How does a small protein grip a surface where greasy side chains lie beside charged ones, and helices run alongside strands? That is the problem posed by this site on an esterase from Liquorilactobacillus. Covering nonpolar groups is generally favorable, whereas a polar group that gives up its water needs a partner in return.

The target sequence is: MLAHIDFYSNCLMMKTGINVLLPDEPHETLTVLVLLHGLGDDENSWIRQTSLERYVNQESLAIIMPRAERSYYQNGLAGQKYFDYICTELLVKCRTWFSLSEDLDHTFIGGLSMGGFGAAKAALLHPEIYKSAFLMSAALDLPRRWEQDKKREMWYKTLFGSLKELKNSENDLFNLITDSKTNVKKPYIWQLCGRDDPFYQENCDFNELLEENGYRNVFLKVEGNHSWEVWDKAVIIVIAEIRKLLFEAQ

The starting design, an 88-residue minibinder, is: MKRPRLTAEEFAAVMTPEERERLKKGVIEAGNGEIFLQLPDIKESNREALEALGRRYLERLRAKYPDERFEAVKVTRHAHGFVRFEPV

Predicted starting complex, target first:
């Protein structure tokens, strides 16, 4: 079943849309995957660009795909709180409408590019909400992205204020990894990236830092670039990984 | 802390020449000792051949890491033509 829902978001102070994929006749409470889109995409992109609906056909899994525009899933300076939205309100709303698990062991987040950034940040800051994060070609080094993309300077300023404010903030994810030494429970971080992807090296560096700091981690290095052909295959492997994690939790 | 694993090239080397011709392009290393194999045809499902490939992977792991303890390689088939090879 594919459900498209338009509703008023208090975090965003506006109407927004989501897509939810779920079984037609669920027999029990569903495992949750929040699946985030990339920059320039919307809540329809995973459905339009992949065969995801066919891949989850026989899974006891709900996939929630929210609209996040160009927000980088962060609390915007103008008051649109996209980070609070994906970490709290989105799950609360969907758990009201559908029979979804509230168990940490059944609650996952993933995404591609910008959505990979959002998924990583959510799991690192809220290991009590998201058991694991699935990062596909994730945009992990925002300070570097800003320094290399001066044509979009004003857009970065609307998100983060200044490069100085971005560095060492919660949006500098490399600092979150090293700063979490007192965190007793670290999320499982799963990565996939094409070898020809512009973000390949920052995914390598991120993975090495995860390993150095005691995170359970995986990094699948695949053929390809920054493309939906890569992400269509990746999401099949994500579903397989979720099955493994559910079996381990039994 | 380096984990026991084979590269995609090292995994392809435990294949027969016929297996390499069909399968090597579908090999994905996971960086944790797991290998994913995307079968070129979803109907390719010779379980005994896949389990034999898993045993050859186990032998190569034991040879590469003689101080580690590997009891088996668990071979799991997933929908849409993916196979997971998991050292245990």
């Amino acid at each position: 079943m594919l459900a498209h829902i338009d509703f008023y978001s208090n975090c965003l102070m506006m109407k927004t849309g989501i897509n939810v994929l779920l079984p037609d006749e669920p027999h029990e409470t569903l495992t949750v995957l929040v699946l985030l889109h990339g920059l320039g995409d919307d809540e329809n992109s995973w459905i339009r660009q992949t065969s995801l609906e066919r891949y989850v056909n026989q899974e006891s899994l709900a996939i929630i795909m929210p609209r996040a525009e160009r927000s980088y899933y962060q609390n915007g300076l103008a008051g649109q709180k996209y980070f609070d939205y994906i970490c709290t309100e989105l799950l609360v709303k969907c758990r009201t409408w559908f029979s979804l698990s509230e168990d940490l062991d059944h609650t996952f987040i993933g995404g591609l590019s910008m959505g990979g950034f959002g998924a990583a940040k959510a799991a690192l800051l809220h290991p009590e909400i998201y058991k694991s994060a699935f990062l596909m070609s994730a945009a992990l080094d925002l300070p570097r992205r800003w320094e290399q993309d001066k044509k979009r300077e004003m857009w970065y300023k609307t998100l983060f204020g200044s490069l100085k404010e971005l560095k060492n903030s919660e949006n500098d994810l490399f600092n979150l990894i090293t700063d979490s030494k007192t965190n007793v429970k670290k999320p499982y971080i799963w990565q996939l990236c094409g070898r020809d992807d512009p973000f390949y090296q920052e995914n390598c560096d991120f993975n090495e830092l995860l390993e150095e700091n005691g995170y359970r981690n995986v990094f699948l290095k695949v053929e390809g670039n920054h493309s939906w052909e890569v992400w269509d295959k990746a999401v099949i492997i994500v579903i397989a990984e979720i099955r493994k994690l559910l079996f381990e939790a039994q | 802390m380096k984990r026991p694993r084979l590269t995609a090239e090292e995994f392809a080397a435990v294949m027969t020449p016929e297996e390499r011709e069909r399968l090597k392009k579908g090999v994905i290393e996971a960086g944790n000792g797991e290998i994913f194999l995307q079968l070129p045809d979803i109907k390719e499902s010779n379980r005994e051949a896949l389990e034999a490939l898993g045993r050859r992977y186990l032998e190569r792991l034991r040879a590469k890491y003689p101080d580690e303890r590997f009891e088996a390689v668990k071979v799991t088939r997933h929908a849409h033509g993916f196979v997971r090879f998991e050292p245990v």

All structures and outcomes here are computed predictions, untested by experiment. Each mutant makes one edit to the binder and is compared with the template, meaning the best design so far.

Problem: Choose one label for E86W: beneficial, detrimental, or neutral.

Solution: Detrimental, by prediction. E86, on the binder's fourth strand, forms a salt bridge with K244 on a target helix. Tryptophan is bulky and uncharged, and the mutant cannot be placed on the target with confidence. Losing the charge pair is a likely cause, though the added bulk may also matter. The template keeps E86.

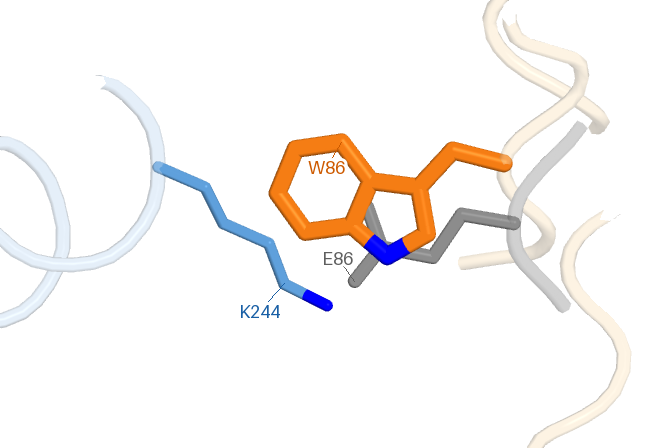
E86W is shown with target K244, with the old side chain in gray, the new one in orange and the target residue in blue. Each close-up shows one of several predicted models, with close polar atoms joined by dashes; only those that persist from model to model count as bonds in the text.

Problem: Would the R3L mutant outcompete the template for the target?

Solution: No, it is predicted to lose. R3 sits in a binder loop and hydrogen-bonds to the side chain and backbone of target N217. A leucine side chain cannot make such bonds, which may be why no reliable binding mode emerges. R3 stays.

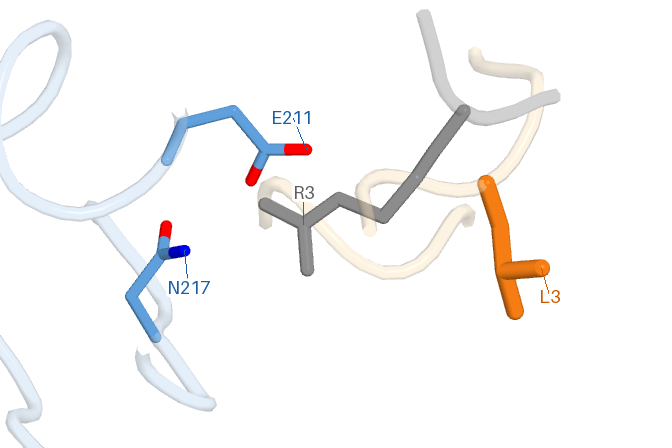
R3L is shown with target E211 and N217.

Problem: True or false: with E86D, the binder no longer binds the target as well as the template does.

Solution: True, it is expected to bind less well. Aspartate preserves the negative charge that E86 offers target K244, yet the mutant's placement is uncertain. The side chain is one carbon shorter, suggesting that the salt bridge depends on reach as well as charge. The edit is dropped.

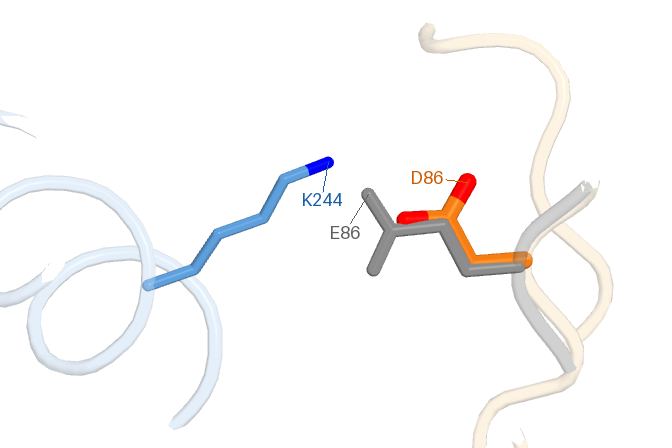
E86D is shown laid onto the template's pose, with target K244.

Problem: Does E34Q leave the target bound more firmly than the template does?

Solution: No, less firmly, as modelled. E34, on the binder's second strand, pairs with target K244 but also lies near the like charge of target E241. Neutral glutamine removes attraction and repulsion together, and no trustworthy complex results. The attraction seems to be worth more, and E34 remains.

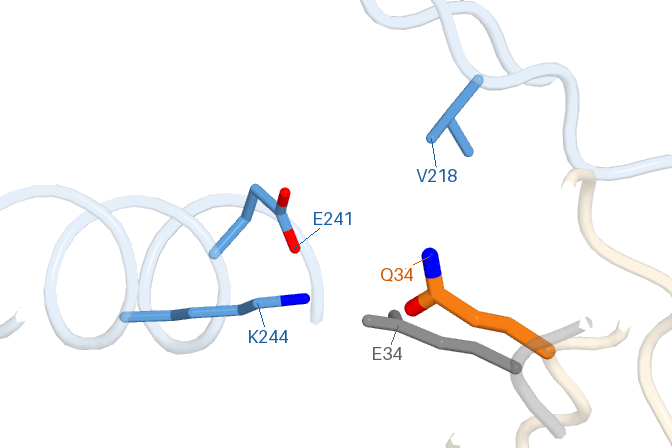
E34Q is shown with target V218, E241 and K244.

Problem: What is the expected effect of F82L on binding?

Solution: It is expected to enhance binding. F82, on the binder's fourth strand, rests against the helical target residues I236 and I237, and leucine touches the same partners. The contacts alone do not explain the gain, but a smaller aliphatic side chain may settle against these branched isoleucines more easily than a rigid ring. F82L enters the template.

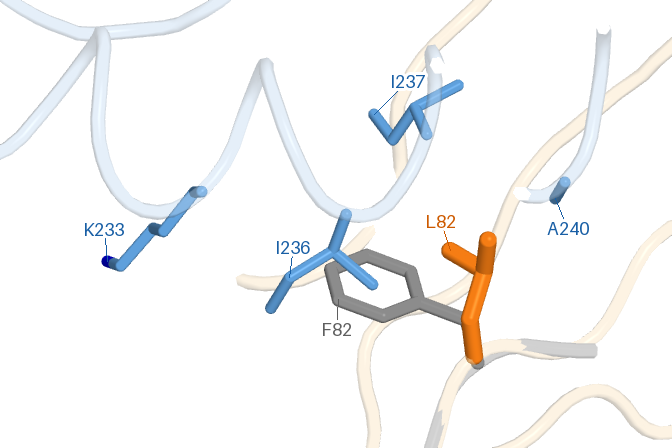
F82L is shown with target K233, I236, I237 and A240.

Problem: Does the R84E mutant bind the target less or more avidly than the template?

Solution: Less avidly, according to the prediction. R84, on the binder's fourth strand, forms a salt bridge with target E241 and leans against target K244 despite their shared positive charge. Glutamate pairs with K244 instead. Binder E34 is no longer close to E241, but binder E86 loses its own bridge to K244. The new acid probably competes for a lysine that already has partners while abandoning E241. R84 is retained.

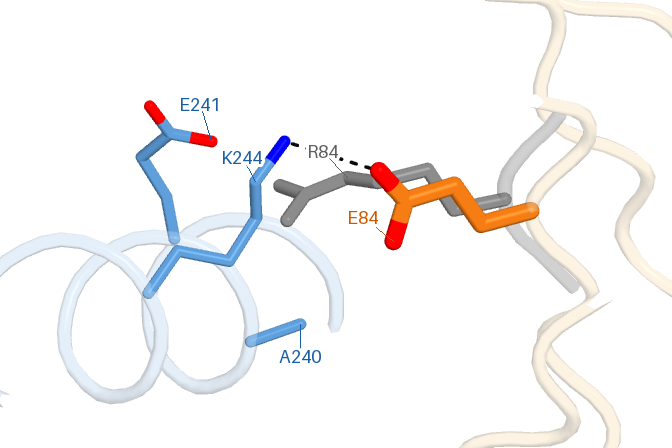
R84E is shown with target A240, E241 and K244.

Problem: Which label fits L82S: beneficial, detrimental, or neutral?

Solution: Detrimental, by a large predicted margin. Binder L82 covers target I236 and I237, whereas the serine mutant finds no convincing position on the target. Serine is presumably too small and polar to shield this patch. Taken with F82L, this points to a preference for a medium-sized hydrophobic residue. L82 stays.

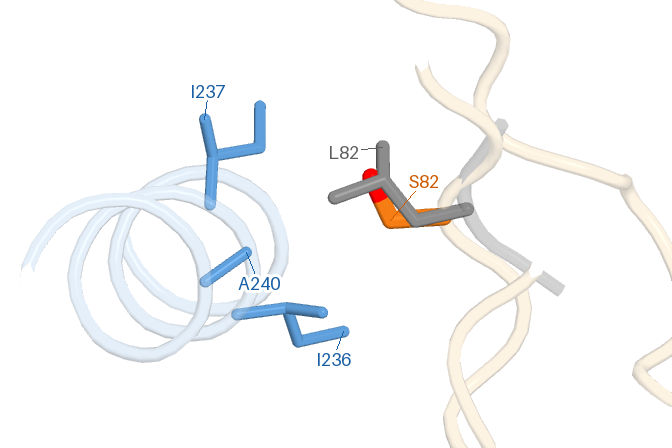
L82S is shown with target I236, I237 and A240.

Problem: Would the A30F mutant outcompete the template for the target?

Solution: No, it is predicted to lose heavily. A30, on the binder's first strand, sets its methyl group against L220 on a target strand. With phenylalanine, the arrangement of the complex becomes doubtful. The chains approach closely here, so there is probably no room for a ring. The template keeps A30.

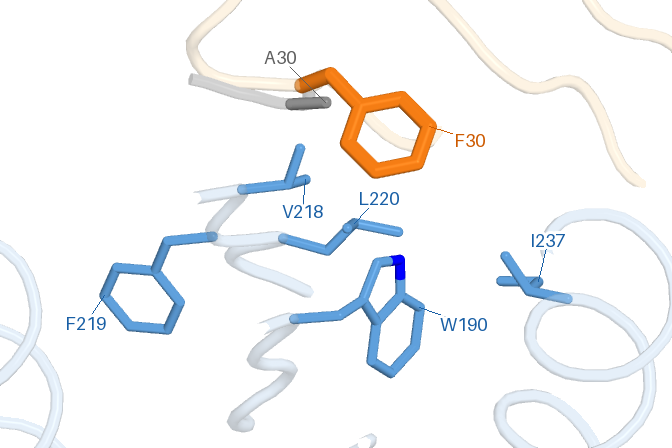
A30F is shown with target W190, V218, F219, L220 and I237.

Problem: True or false: with F36I, the binder no longer binds the target as well as the template does.

Solution: False, it is computed to bind far better. F36, on the binder's second strand, touches target L220 and I237, spanning strand and helix. Isoleucine keeps these contacts. Nearby, binder Q38 now hydrogen-bonds to the backbone of target K233 and rests on I237, while binder R84 stops leaning on target K244. Removing the ring plausibly lets the strand seat more snugly, bringing Q38 within reach. F36I joins F82L in the template.

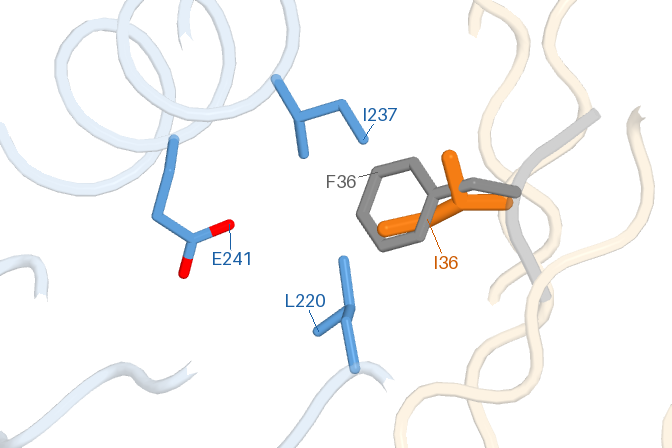
F36I is shown with target L220, I237 and E241.

Problem: Does N46D leave the target held more firmly than the template does?

Solution: Yes, more firmly, as modelled. Position 46 lies in the binder's third helix, and neither asparagine nor aspartate makes lasting contact with the target. Binder R84 regains its packing against target K244, but the contacts offer no clear explanation. An indirect effect on the binder's shape or overall charge is possible. N46D is carried forward.

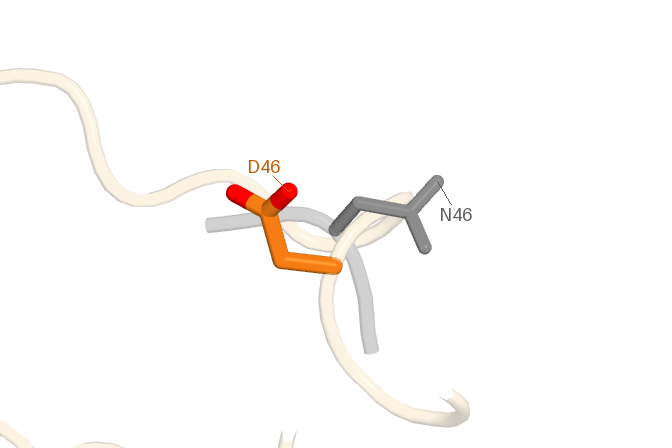
N46D is shown, with no target residue near enough to be drawn.

Problem: How is R84Q expected to affect binding?

Solution: It is expected to diminish binding greatly. Glutamine removes the like charge that binder R84 places beside target K244, but it cannot form the salt bridge to target E241, and the mutant has no dependable docked position. Together with R84E, this suggests that positive charge is valuable here. R84 remains.

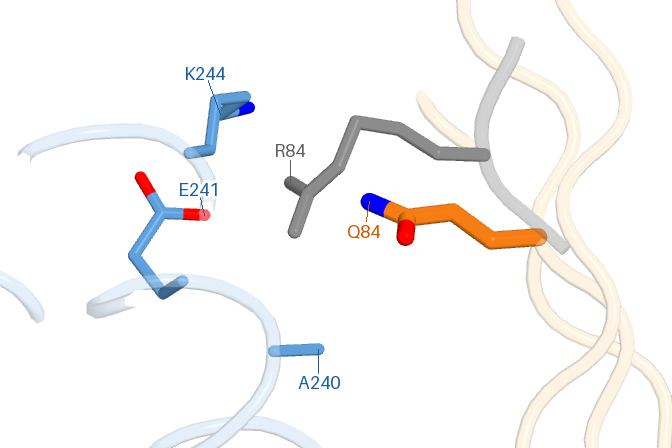
R84Q is shown with target A240, E241 and K244.

Problem: Does the R84K mutant bind the target less or more avidly than the template?

Solution: Less avidly, by prediction. Lysine preserves the salt bridge to target E241, while both the packing against target K244 and the closeness to its charge disappear. The setback is milder than with glutamine, consistent with charge supplying part of what this position needs. Arginine's longer reach and broad, flat tip may supply the rest. The template is unchanged.

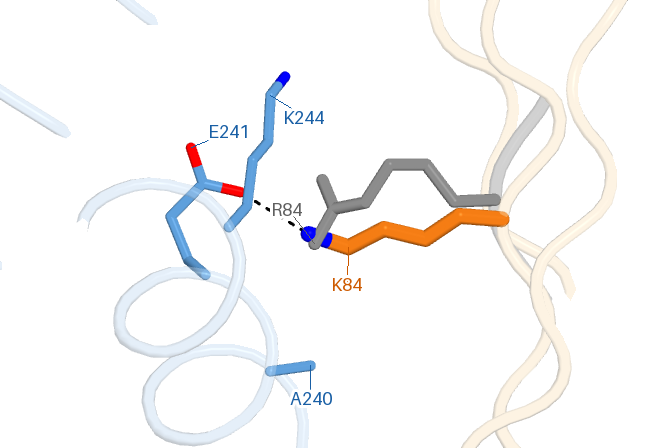
R84K is shown with target A240, E241 and K244.

Problem: Choose one label for A30D: beneficial, detrimental, or neutral.

Solution: Strongly detrimental, as computed. In this template, the backbone of binder A30 hydrogen-bonds to the backbone of target F219. Aspartate loses that bond and presses against target V218 and L220, where stripping water from a charge is probably costly. Binder K2 gains a salt bridge and packing with target E211 and a hydrogen bond to target N217, while binder R84 ceases to rest on target K244. The new contacts evidently fail to compensate, and A30 stays.

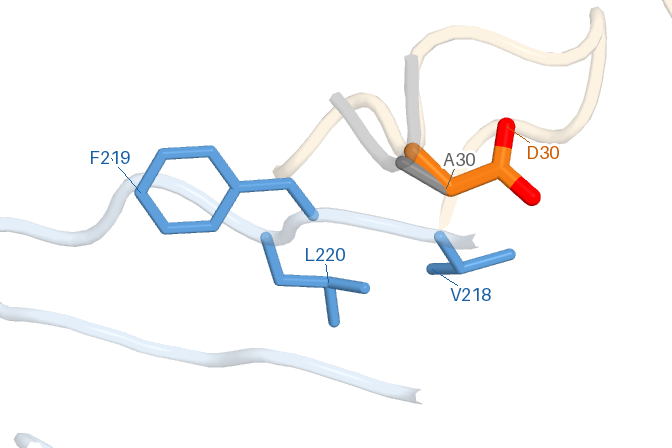
A30D is shown with target V218, F219 and L220.

Problem: Would the H78L mutant outcompete the template for the target?

Solution: No, it is predicted to lose by a wide margin. H78, on the binder's third strand, lies against target A240, and so does leucine. The differences appear elsewhere: binder I36 loses touch with target L220, and binder Q38 gives up its hydrogen bond to the target's K233 backbone and its contact with I237. Histidine may help hold the binder's sheet at an angle that lets these residues engage. H78 is kept.

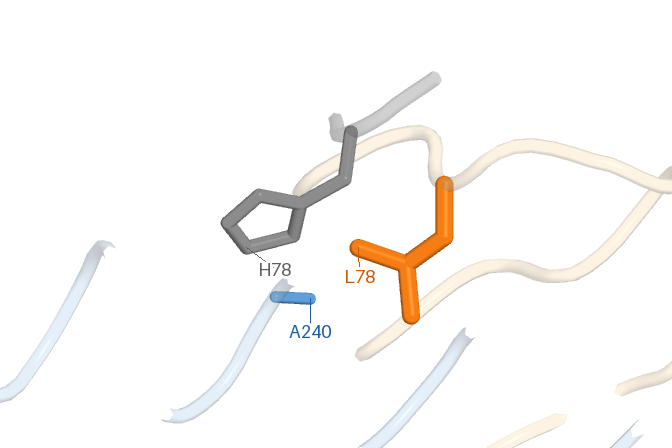
H78L is shown with target A240.

Problem: True or false: with G31S, the binder no longer binds the target as well as the template does.

Solution: False, it is expected to bind better. G31, in a binder loop, only grazes target F219. Serine nestles against F219 and hydrogen-bonds to that residue's backbone through its own backbone and its hydroxyl group. In exchange, binder A30 loses its backbone bond to F219, and binder R84 its packing on target K244. The small polar side chain seems to fasten the loop to the target strand well enough to repay those losses. G31S enters the template.

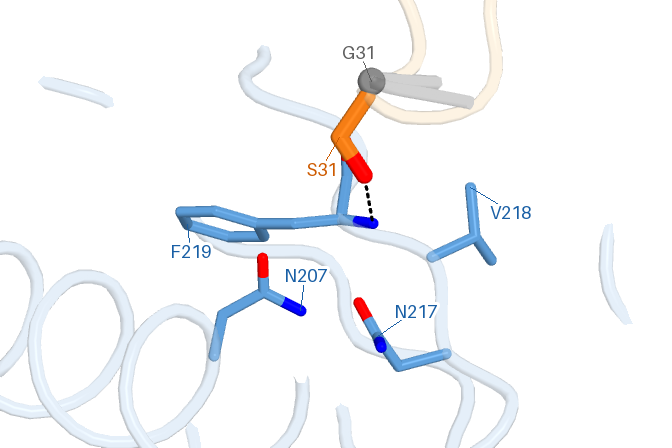
G31S is shown with target N207, N217, V218 and F219.

The best design overall carries G31S, F36I, N46D and F82L. It ranks far above the start in predicted binding, and its interface is modelled with confidence.

Its sequence is: MKRPRLTAEEFAAVMTPEERERLKKGVIEASNGEIILQLPDIKESDREALEALGRRYLERLRAKYPDERFEAVKVTRHAHGLVRFEPV

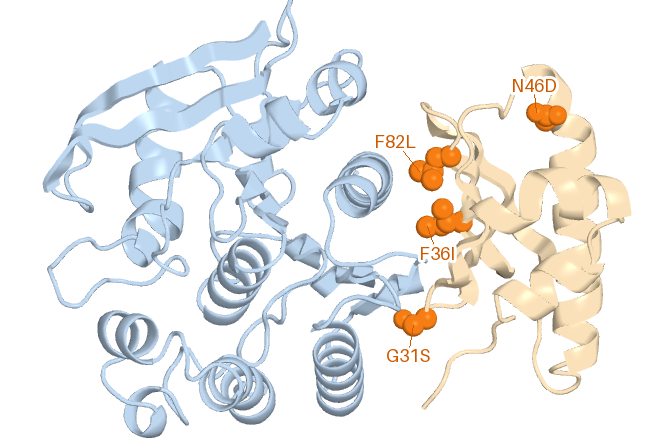
The final complex is shown with the target in pale blue, the binder in pale orange and the side chains that differ from the start as orange spheres.

What, then, does this target want from a binder? At the hydrophobic center, the predictions favor nonpolar side chains of modest size: binder A30 and I36 against target L220, and I36 and L82 against target I237. Binder I28, never varied, extends the patch to target V222. Around this center, they favor polar groups that meet the target's backbone, with binder S31 at F219, Q38 at K233 and H80 at Y55, although only position 31 is tested directly. Histidine is preferred to leucine at binder position 78, over target A240.

Among the charges, the predictions favor long, complementary side chains: binder R84 for target E241, and binder E34 and E86 for target K244, with the unvaried E29 pairing with target R195. They also favor arginine at binder position 3 and aspartate at 46, though neither makes a steady contact in the final complex. The things to avoid in the binder are phenylalanine at 30, 36 or 82, a negative charge at 30, a small polar residue at 82, and edits that shorten, neutralize or reverse the partners of target E241 and K244.